The starting design was a 91-residue helical minibinder aimed at a CARD domain-containing protein from the brown trout, Salmo trutta. It had no well-defined position on its target. Structures and outcomes alike were computed rather than measured, so every statement about binding is a prediction.

Target sequence: LQQQNHVQEQSALEYITNGRRRLIGRLQNLPLIVENLFQRKVLHEEEVSKIQAEVDRFDQTRKILDWVSAKGEAACYELLMILDITRKRTLDDADLQQWITFYPDILLSFRLALICWHCAF

Starting design: NTALVLRLMDIFFRIVAAPEESKDPEREARRLMDEFREQFEQLPKPYQEIMIHMLRQHTEEARQKMAGSPVLQRILDRFEELLDELERELN

Co-folded model of the target and the binder:
């Protein structure tokens, strides 16, 4: 049962929600994160502009997390993948880097699928 | 669930390859789409949401890379209709 709780948040939304306090104030290179979310079509032009208008880095992070969580599972998945791929530039904390590597099976499944797609196409 | 995700991706690869690999690409694509639907229903709902999202992006990438294939464009139109239907069933 406890093992189930540690391993099985099979939901990207739940993983982001549980990690929210860990992320606020500790993410680096928010422009890179936002640009990747835009390129992946998670965020639209207007949403990017509203995030960029926030002066406070903590408020920018909160807005990113709130918008992404509100968009659902796929958006949360994209954020986690972006953080994992960019972790050398966005996750300046060893605890955060470790946190991103223990993501649920759902992320591993789609990370492998993404790799296969890029290799084939 | 990783195996199922990868199997669904393989079905998608075969759909995209149908114009080059099949004598009747649209019929083959329809057959593969039926298979896709059957296996897609086995995914838990969070996986279904991510799969639809990812395949919409891959469909757009395929459209751009293969813009010179009208047959593929029609097949991808049908696949997007399937994705729309599956997404409605989620909600």
């Amino acid at each position: 049962l406890q093992q189930q709780n540690h391993v099985q948040e099979q939901s990207a939304l739940e993983y982001i929600t549980n990690g929210r306090r860990r992320l606020i104030g500790r993410l680096q290179n928010l422009p890179l994160i936002v640009e990747n979310l835009f390129q992946r079509k998670v965020l639209h032009e207007e949403e990017v502009s509203k995030i960029q208008a926030e002066v406070d880095r903590f408020d920018q992070t909160r807005k990113i997390l709130d918008w992404v969580s509100a968009k659902g599972e796929a958006a949360c998945y994209e954020l986690l993948m972006i953080l994992d791929i960019t972790r050398k530039r966005t996750l300046d904390d060893a605890d955060l880097q470790q946190w991103i590597t223990f993501y649920p099976d759902i992320l591993l499944s789609f990370r492998l699928a993404l790799i296969c797609w890029h290799c084939a196409f | 669930n990783t195996a199922l995700v990868l199997r669904l991706m393989d079905i998608f690869f075969r759909i995209v390859a149908a114009p080059e690999e099949s004598k009747d690409p649209e019929r083959e694509a329809r057959r593969l789409m039926d298979e896709f639907r059957e296996q897609f229903e086995q995914l838990p709902k969070p996986y279904q949401e991510i799969m639809i999202h990812m395949l919409r992006q891959h469909t757009e990438e395929a459209r751009q890379k293969m813009a010179g294939s009208p047959v593929l464009q029609r097949i991808l139109d049908r696949f997007e209709e399937l994705l729309d239907e599956l997404e409605r069933e989620l909600n």

All substitutions were made in the binder. Each design was compared with the best one so far, called the parent sequence, and its substitutions were carried forward only if it did better.

With H58→I, in helix 3, the modelled interface improved. The binder now adopted a defined position, with I58 resting against target W117. Replacing a polar imidazole with a branched hydrocarbon probably gave the tryptophan ring a better surface to lie on. I58 entered the parent sequence.

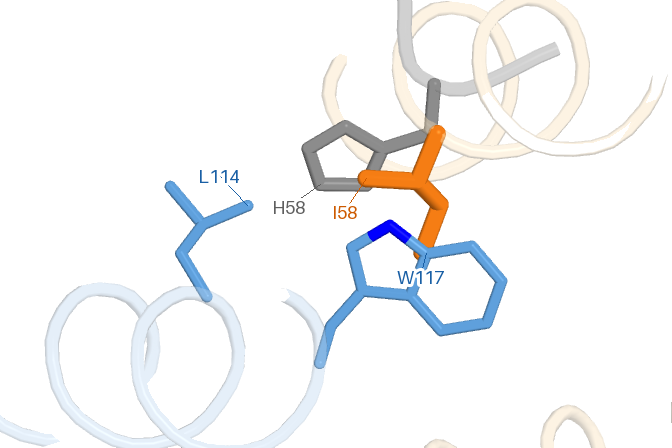
H58→I is shown near target L114 and W117, with the old side chain gray, the new one orange and target residues blue. The close-ups each come from a single predicted structure, whose polar contacts are dashed; some don't hold up in repeat predictions, and the text doesn't count them.

M66→Y, in a loop, made the modelled interface deteriorate. Tyrosine touched target F121 as methionine had, and binder F13 reached that ring too. However, binder A62 lost F121, H53 lost its packing against target E78, and binder E49 came close to the similarly charged target E73. The rigid ring may have fitted less easily than the flexible methionine.

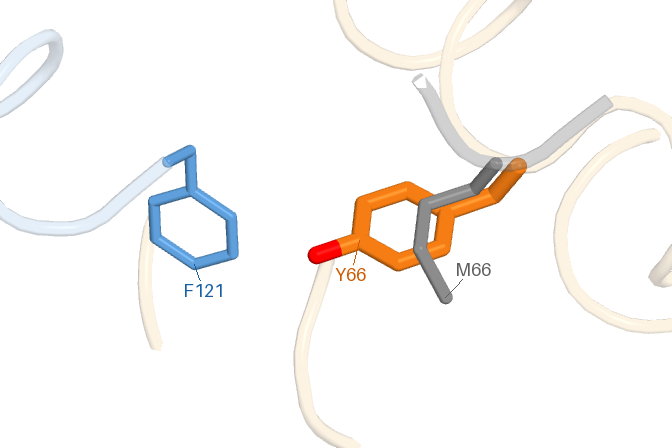
M66→Y is shown beside target F121.

The design carrying M51→A/E61→I deteriorated sharply at the modelled interface. In the parent sequence, M51 lay against target F110, while E61 formed hydrogen bonds to target W117 and H118. Alanine has little reach and isoleucine has no side-chain group for hydrogen bonding, so either could explain why the binder no longer docked reliably.

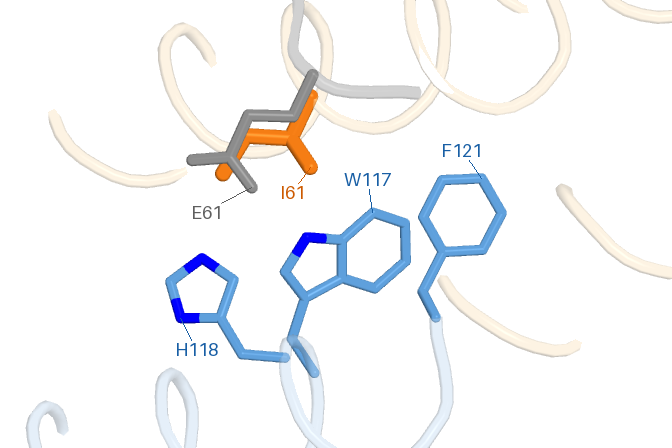
E61→I is shown near target W117, H118 and F121, with the variant laid onto the earlier design's pose.

After P46→G, the modelled interface deteriorated. The proline, in helix 3, had sat against target S11 and E73, and with glycine the binder's placement became uncertain. Glycine removes the ring's contact surface and loosens the backbone, and both effects may have mattered.

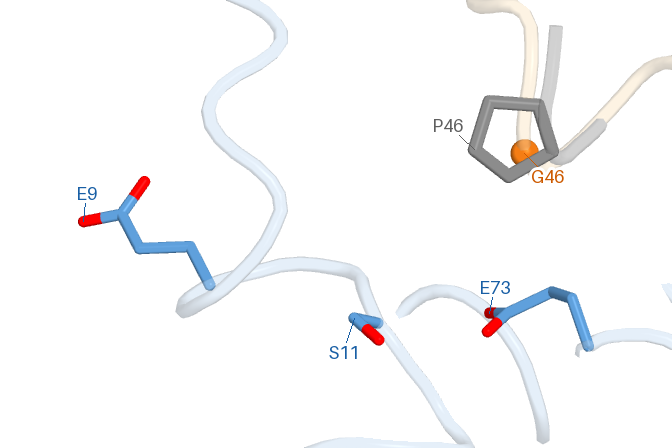
P46→G is shown with target E9, S11 and E73.

N1→P/I58→Q produced a large deterioration in the modelled interface. No dependable binding arrangement remained. Binder N1 had made no lasting contact, whereas I58 had leaned on target W117. The polar glutamine was therefore the likelier cause, consistent with the earlier histidine, although it was not tested alone.

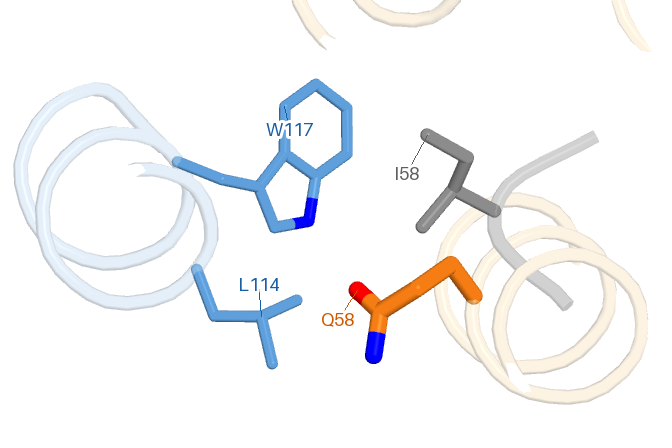
I58→Q is shown near target L114 and W117.

For F12→Y/E61→L, the modelled interface deteriorated greatly. Both original side chains had engaged target W117, F12 by packing from helix 1 and E61 by hydrogen bonding. The substitutions added a hydroxyl to a nonpolar contact and removed a polar partner. The binder lost its defined position, and the blame could not be divided.

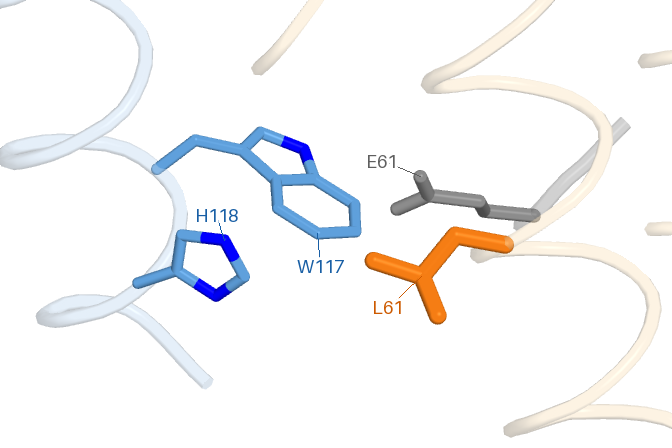
E61→L is shown with target W117 and H118.

Under E61→T/A62→L, the modelled interface deteriorated severely. Threonine may have been too short to replace the glutamate's hydrogen bonds, while leucine may have crowded the place where A62 met target W117 and F121. With no settled complex to inspect, both explanations remained tentative.

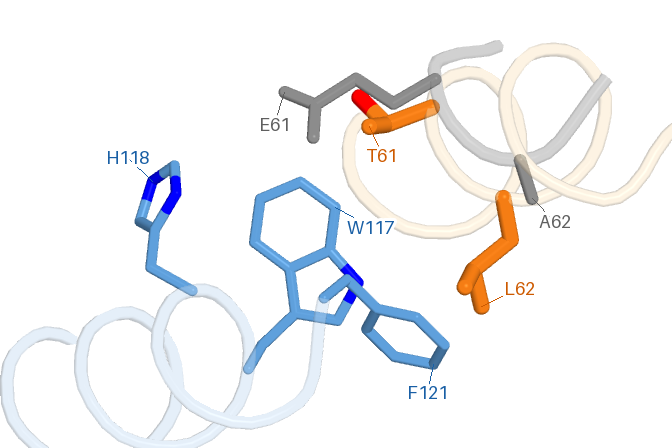
E61→T/A62→L is shown near target W117, H118 and F121.

Y47→W/E61→T led to a steep deterioration of the modelled interface. Y47, in helix 3, had rested on target I106 and F110, where the bulkier indole might not have fitted. Docking became unreliable, but the accompanying loss of the carboxylate at position 61 could have been enough to cause that.

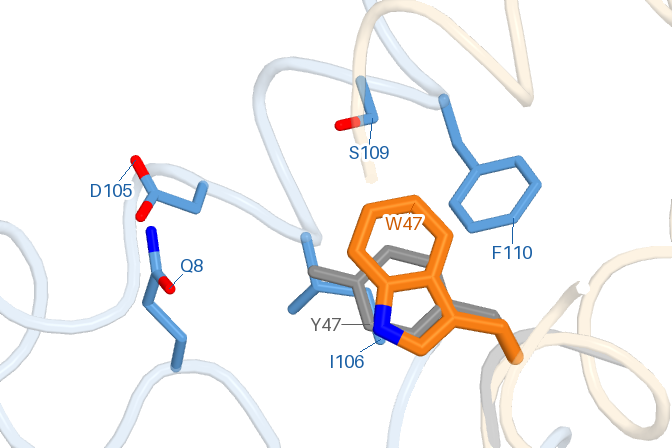
Y47→W is shown with target Q8, D105, I106, S109 and F110, with the variant laid onto the earlier design's pose.

With M9→Y, the modelled interface deteriorated markedly. The methionine, in helix 1, had covered target A113 and W117, and the tyrosine design found no convincing position. One possible reason was that its hydroxyl faced a nonpolar patch with no good hydrogen-bond partner.

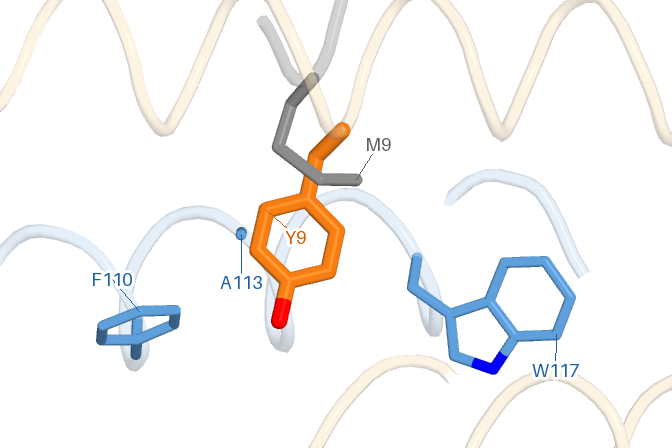
M9→Y is shown near target F110, A113 and W117.

V5→I/E61→D improved the modelled interface greatly. In helix 1, isoleucine kept valine's contacts with target S109 and F110 and extended to I106. The shorter aspartate retained the hydrogen bond to target W117 but gave up H118. Binder Y47 gained target L107, while binder L6, I50 and M54 lost target A113, I106 and L114, respectively. The gain may have reflected a better overall seating, though neither substitution was isolated. Both joined the parent sequence.

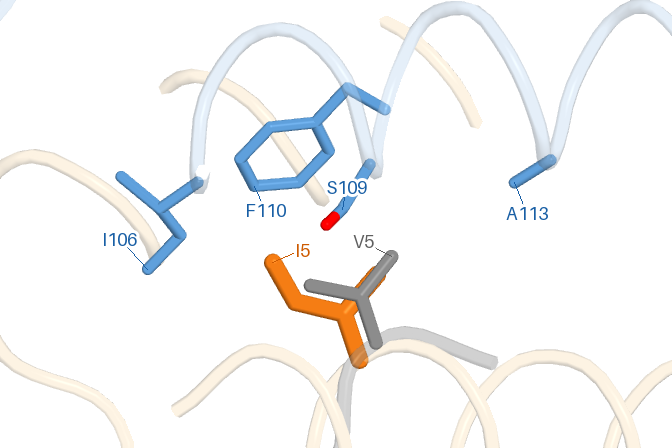
V5→I is shown with target I106, S109, F110 and A113.

F13→M, in helix 1, caused the modelled interface to deteriorate sharply. Methionine kept phenylalanine's contacts with target C116 and W117 and added A120 and F121. Binder L6 and M54 gained contacts too, but I5 lost target I106, and Y47 lost target L107 and F110. Touching more residues locally was no guarantee of a better fit, and the aromatic ring may have helped seat the whole binder.

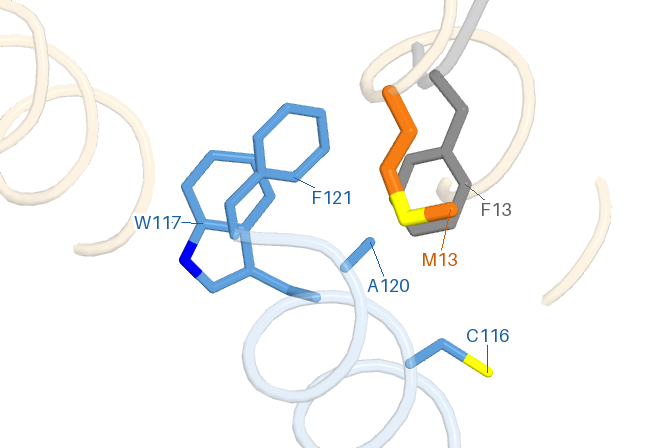
F13→M is shown beside target C116, W117, A120 and F121.

When I5→S/F12→M was introduced, the modelled interface deteriorated badly. Binder I5 had covered target I106, S109 and F110, and F12 had lain against target W117. A small polar serine and a flexible methionine probably offered a poorer match to these largely hydrophobic surfaces, and the binder was left without a clear placement.

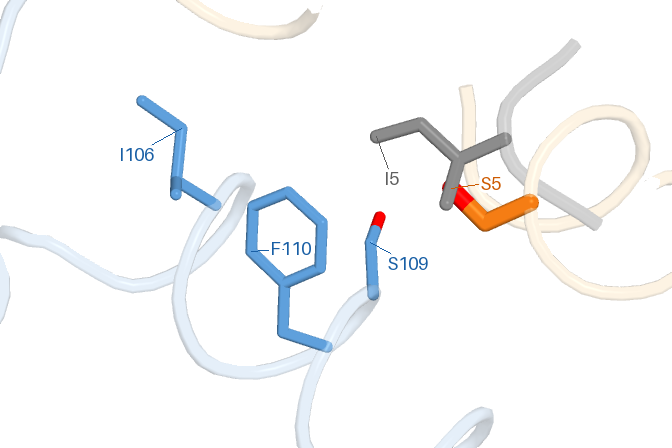
I5→S is shown near target I106, S109 and F110.

The modelled interface for F12→Y/E49→Q deteriorated substantially. Binder E49 had touched target E73 and hydrogen-bonded to its backbone, a role glutamine might plausibly have filled. Yet no reliable complex emerged. This was the second such result involving Y12, which cast suspicion on the hydroxyl near target W117 without isolating it.

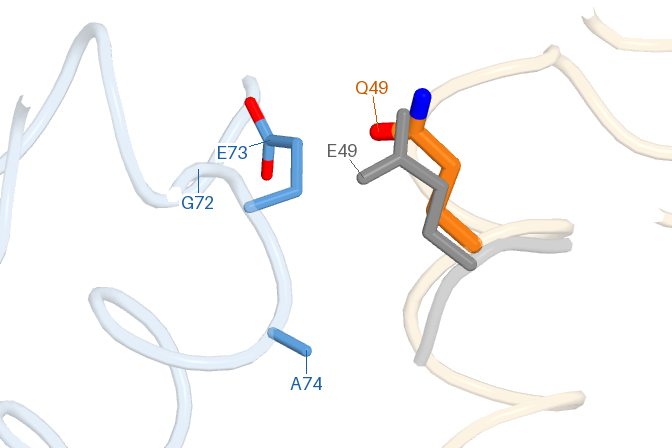
E49→Q is shown with target G72, E73 and A74.

L4→Q/D61→E brought a large deterioration of the modelled interface. Binder position 4 made no persistent contact before or after. Glutamate bonded to target H118 as well as W117, and binder M54 regained target L114, so the contacts did not explain the outcome. Together with V5→I/E61→D, the result suggested a preference for the shorter acid, although Q4 could have disturbed helix 1.

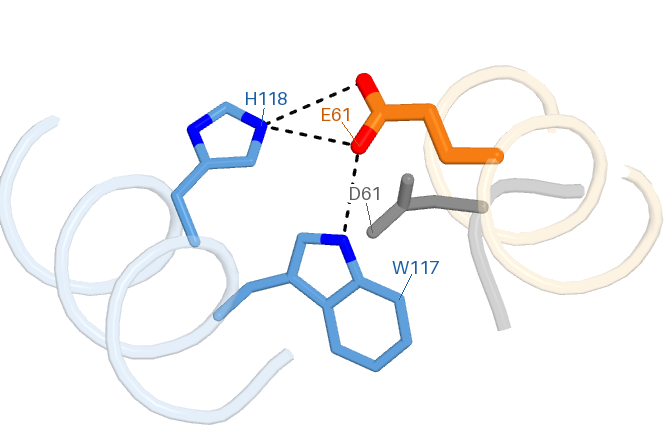
D61→E is shown near target W117 and H118.

With I50→M, in helix 3, the modelled interface deteriorated heavily. Isoleucine had sat against target E73, Y77 and F110. Methionine kept F110 but otherwise met S11, E14, Y15 and I106 as the binder shifted. Binder P44 and P46 found new partners, while I5 lost target I106 and V16 lost target W117. The compact, branched isoleucine appeared to help hold the original alignment.

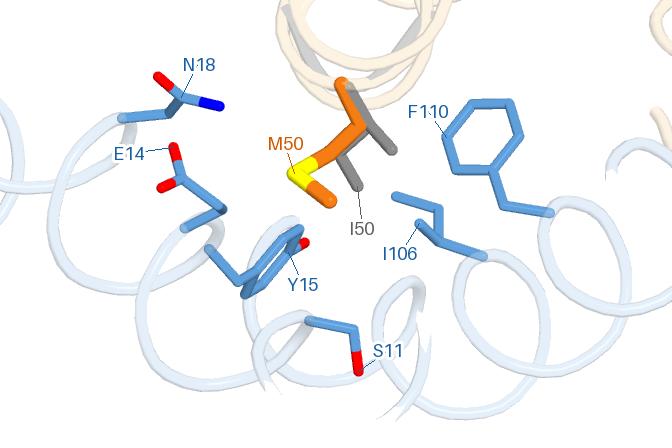
I50→M is shown with target S11, E14, Y15, N18, I106 and F110, with the old binder laid onto the new pose.

Following I5→V/M9→F, the modelled interface improved. Valine preserved the contacts with target I106, S109 and F110, and phenylalanine added target F110 to methionine's contact with A113. Binder L6, Y47 and M54 gained target S109, S11 and Y77, respectively, although M54 lost A113 and binder T2 and K65 lost hydrogen bonds. A ring without tyrosine's hydroxyl may have suited this patch, perhaps helped by the smaller neighbor at position 5. Both substitutions passed into the parent sequence.

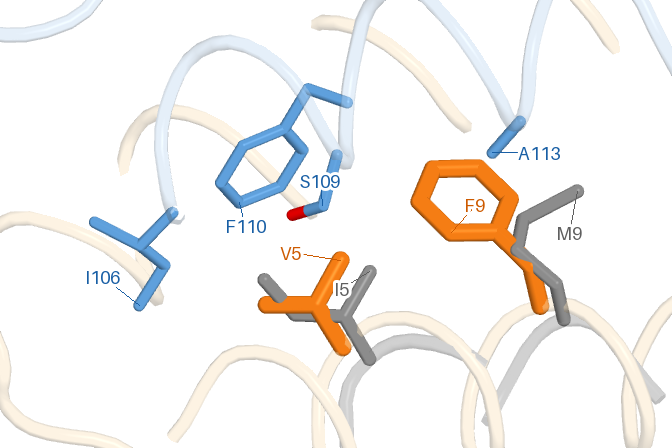
I5→V/M9→F is shown near target I106, S109, F110 and A113.

V5→Y/I50→L made the modelled interface deteriorate drastically. Both original residues had touched target F110, and the new design had no dependable position. Tyrosine may have been too large at position 5, or leucine's different branching may have fitted poorly between target E73, Y77 and F110.

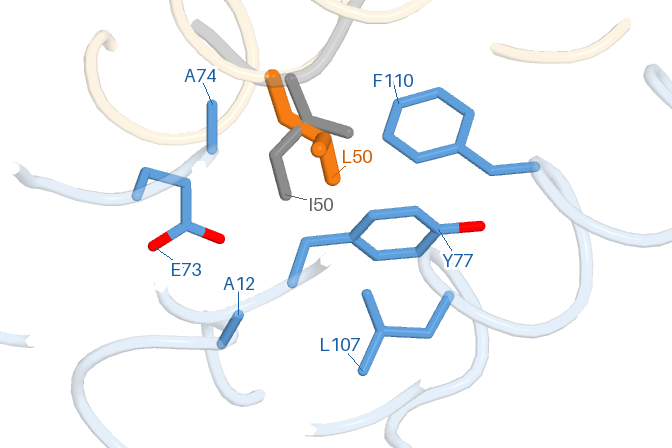
I50→L is shown with target A12, E73, A74, Y77, L107 and F110.

For M54→F, in helix 3, the deterioration of the modelled interface was large. The ring kept target Y77 and L114 but exchanged F110 for the charged E78. Binder K65 regained a hydrogen bond to the backbone of target F121, which evidently did not compensate. Methionine's flexible chain probably followed this hydrophobic surface more closely.

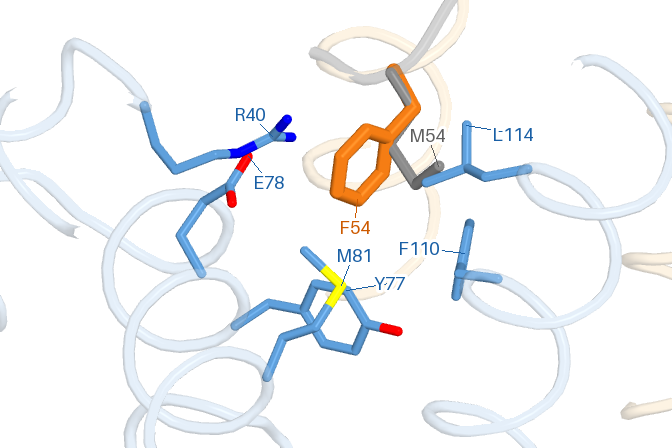
M54→F is shown near target R40, Y77, E78, M81, F110 and L114.

The best design overall was the one produced by I5→V/M9→F. Because position 5 had returned to valine, it differed from the start only by M9→F/H58→I/E61→D. Its modelled interface was greatly improved and confidently predicted.

Final design: NTALVLRLFDIFFRIVAAPEESKDPEREARRLMDEFREQFEQLPKPYQEIMIHMLRQITEDARQKMAGSPVLQRILDRFEELLDELERELN

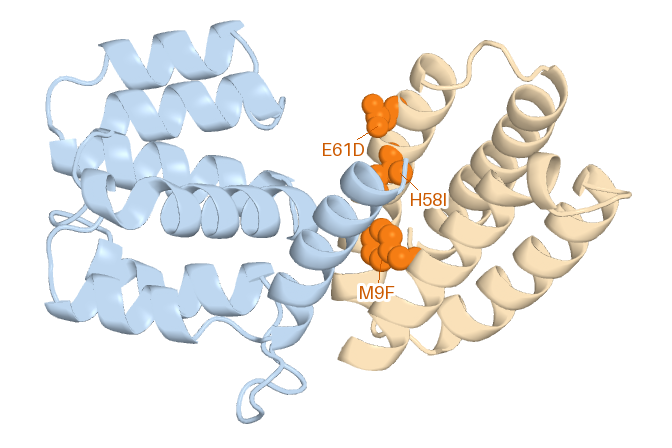
The whole final complex is shown with the target pale blue, the binder pale orange and the side chains that differ from the start as orange spheres.

Overall, the predictions favored binder helices 1 and 3 covering the target's hydrophobic surface from I106 to F121. Around target F110, they favored valine or isoleucine at binder position 5, phenylalanine at 9, tyrosine at 47, isoleucine at 50 and methionine at 51 and 54. Around target W117, they favored phenylalanine at 12 and 13, isoleucine at 58, a small alanine at 62 and methionine at 66, with aspartate at 61 supplying a hydrogen bond. Binder P46 sat against target S11 and E73, while Y47, E49, H53 and K65 provided further hydrogen bonds. The preferences at positions 5, 12, 47, 51, 61 and 62, and for F9, rested on paired substitutions and were less certain.

The predictions argued against polar groups at hydrophobic contacts such as 9 and 58, against glycine at 46, and against losing the acid at 61. They also disfavored swapping one hydrophobic shape for another at 13, 50 or 54, where new local contacts came at the expense of existing ones.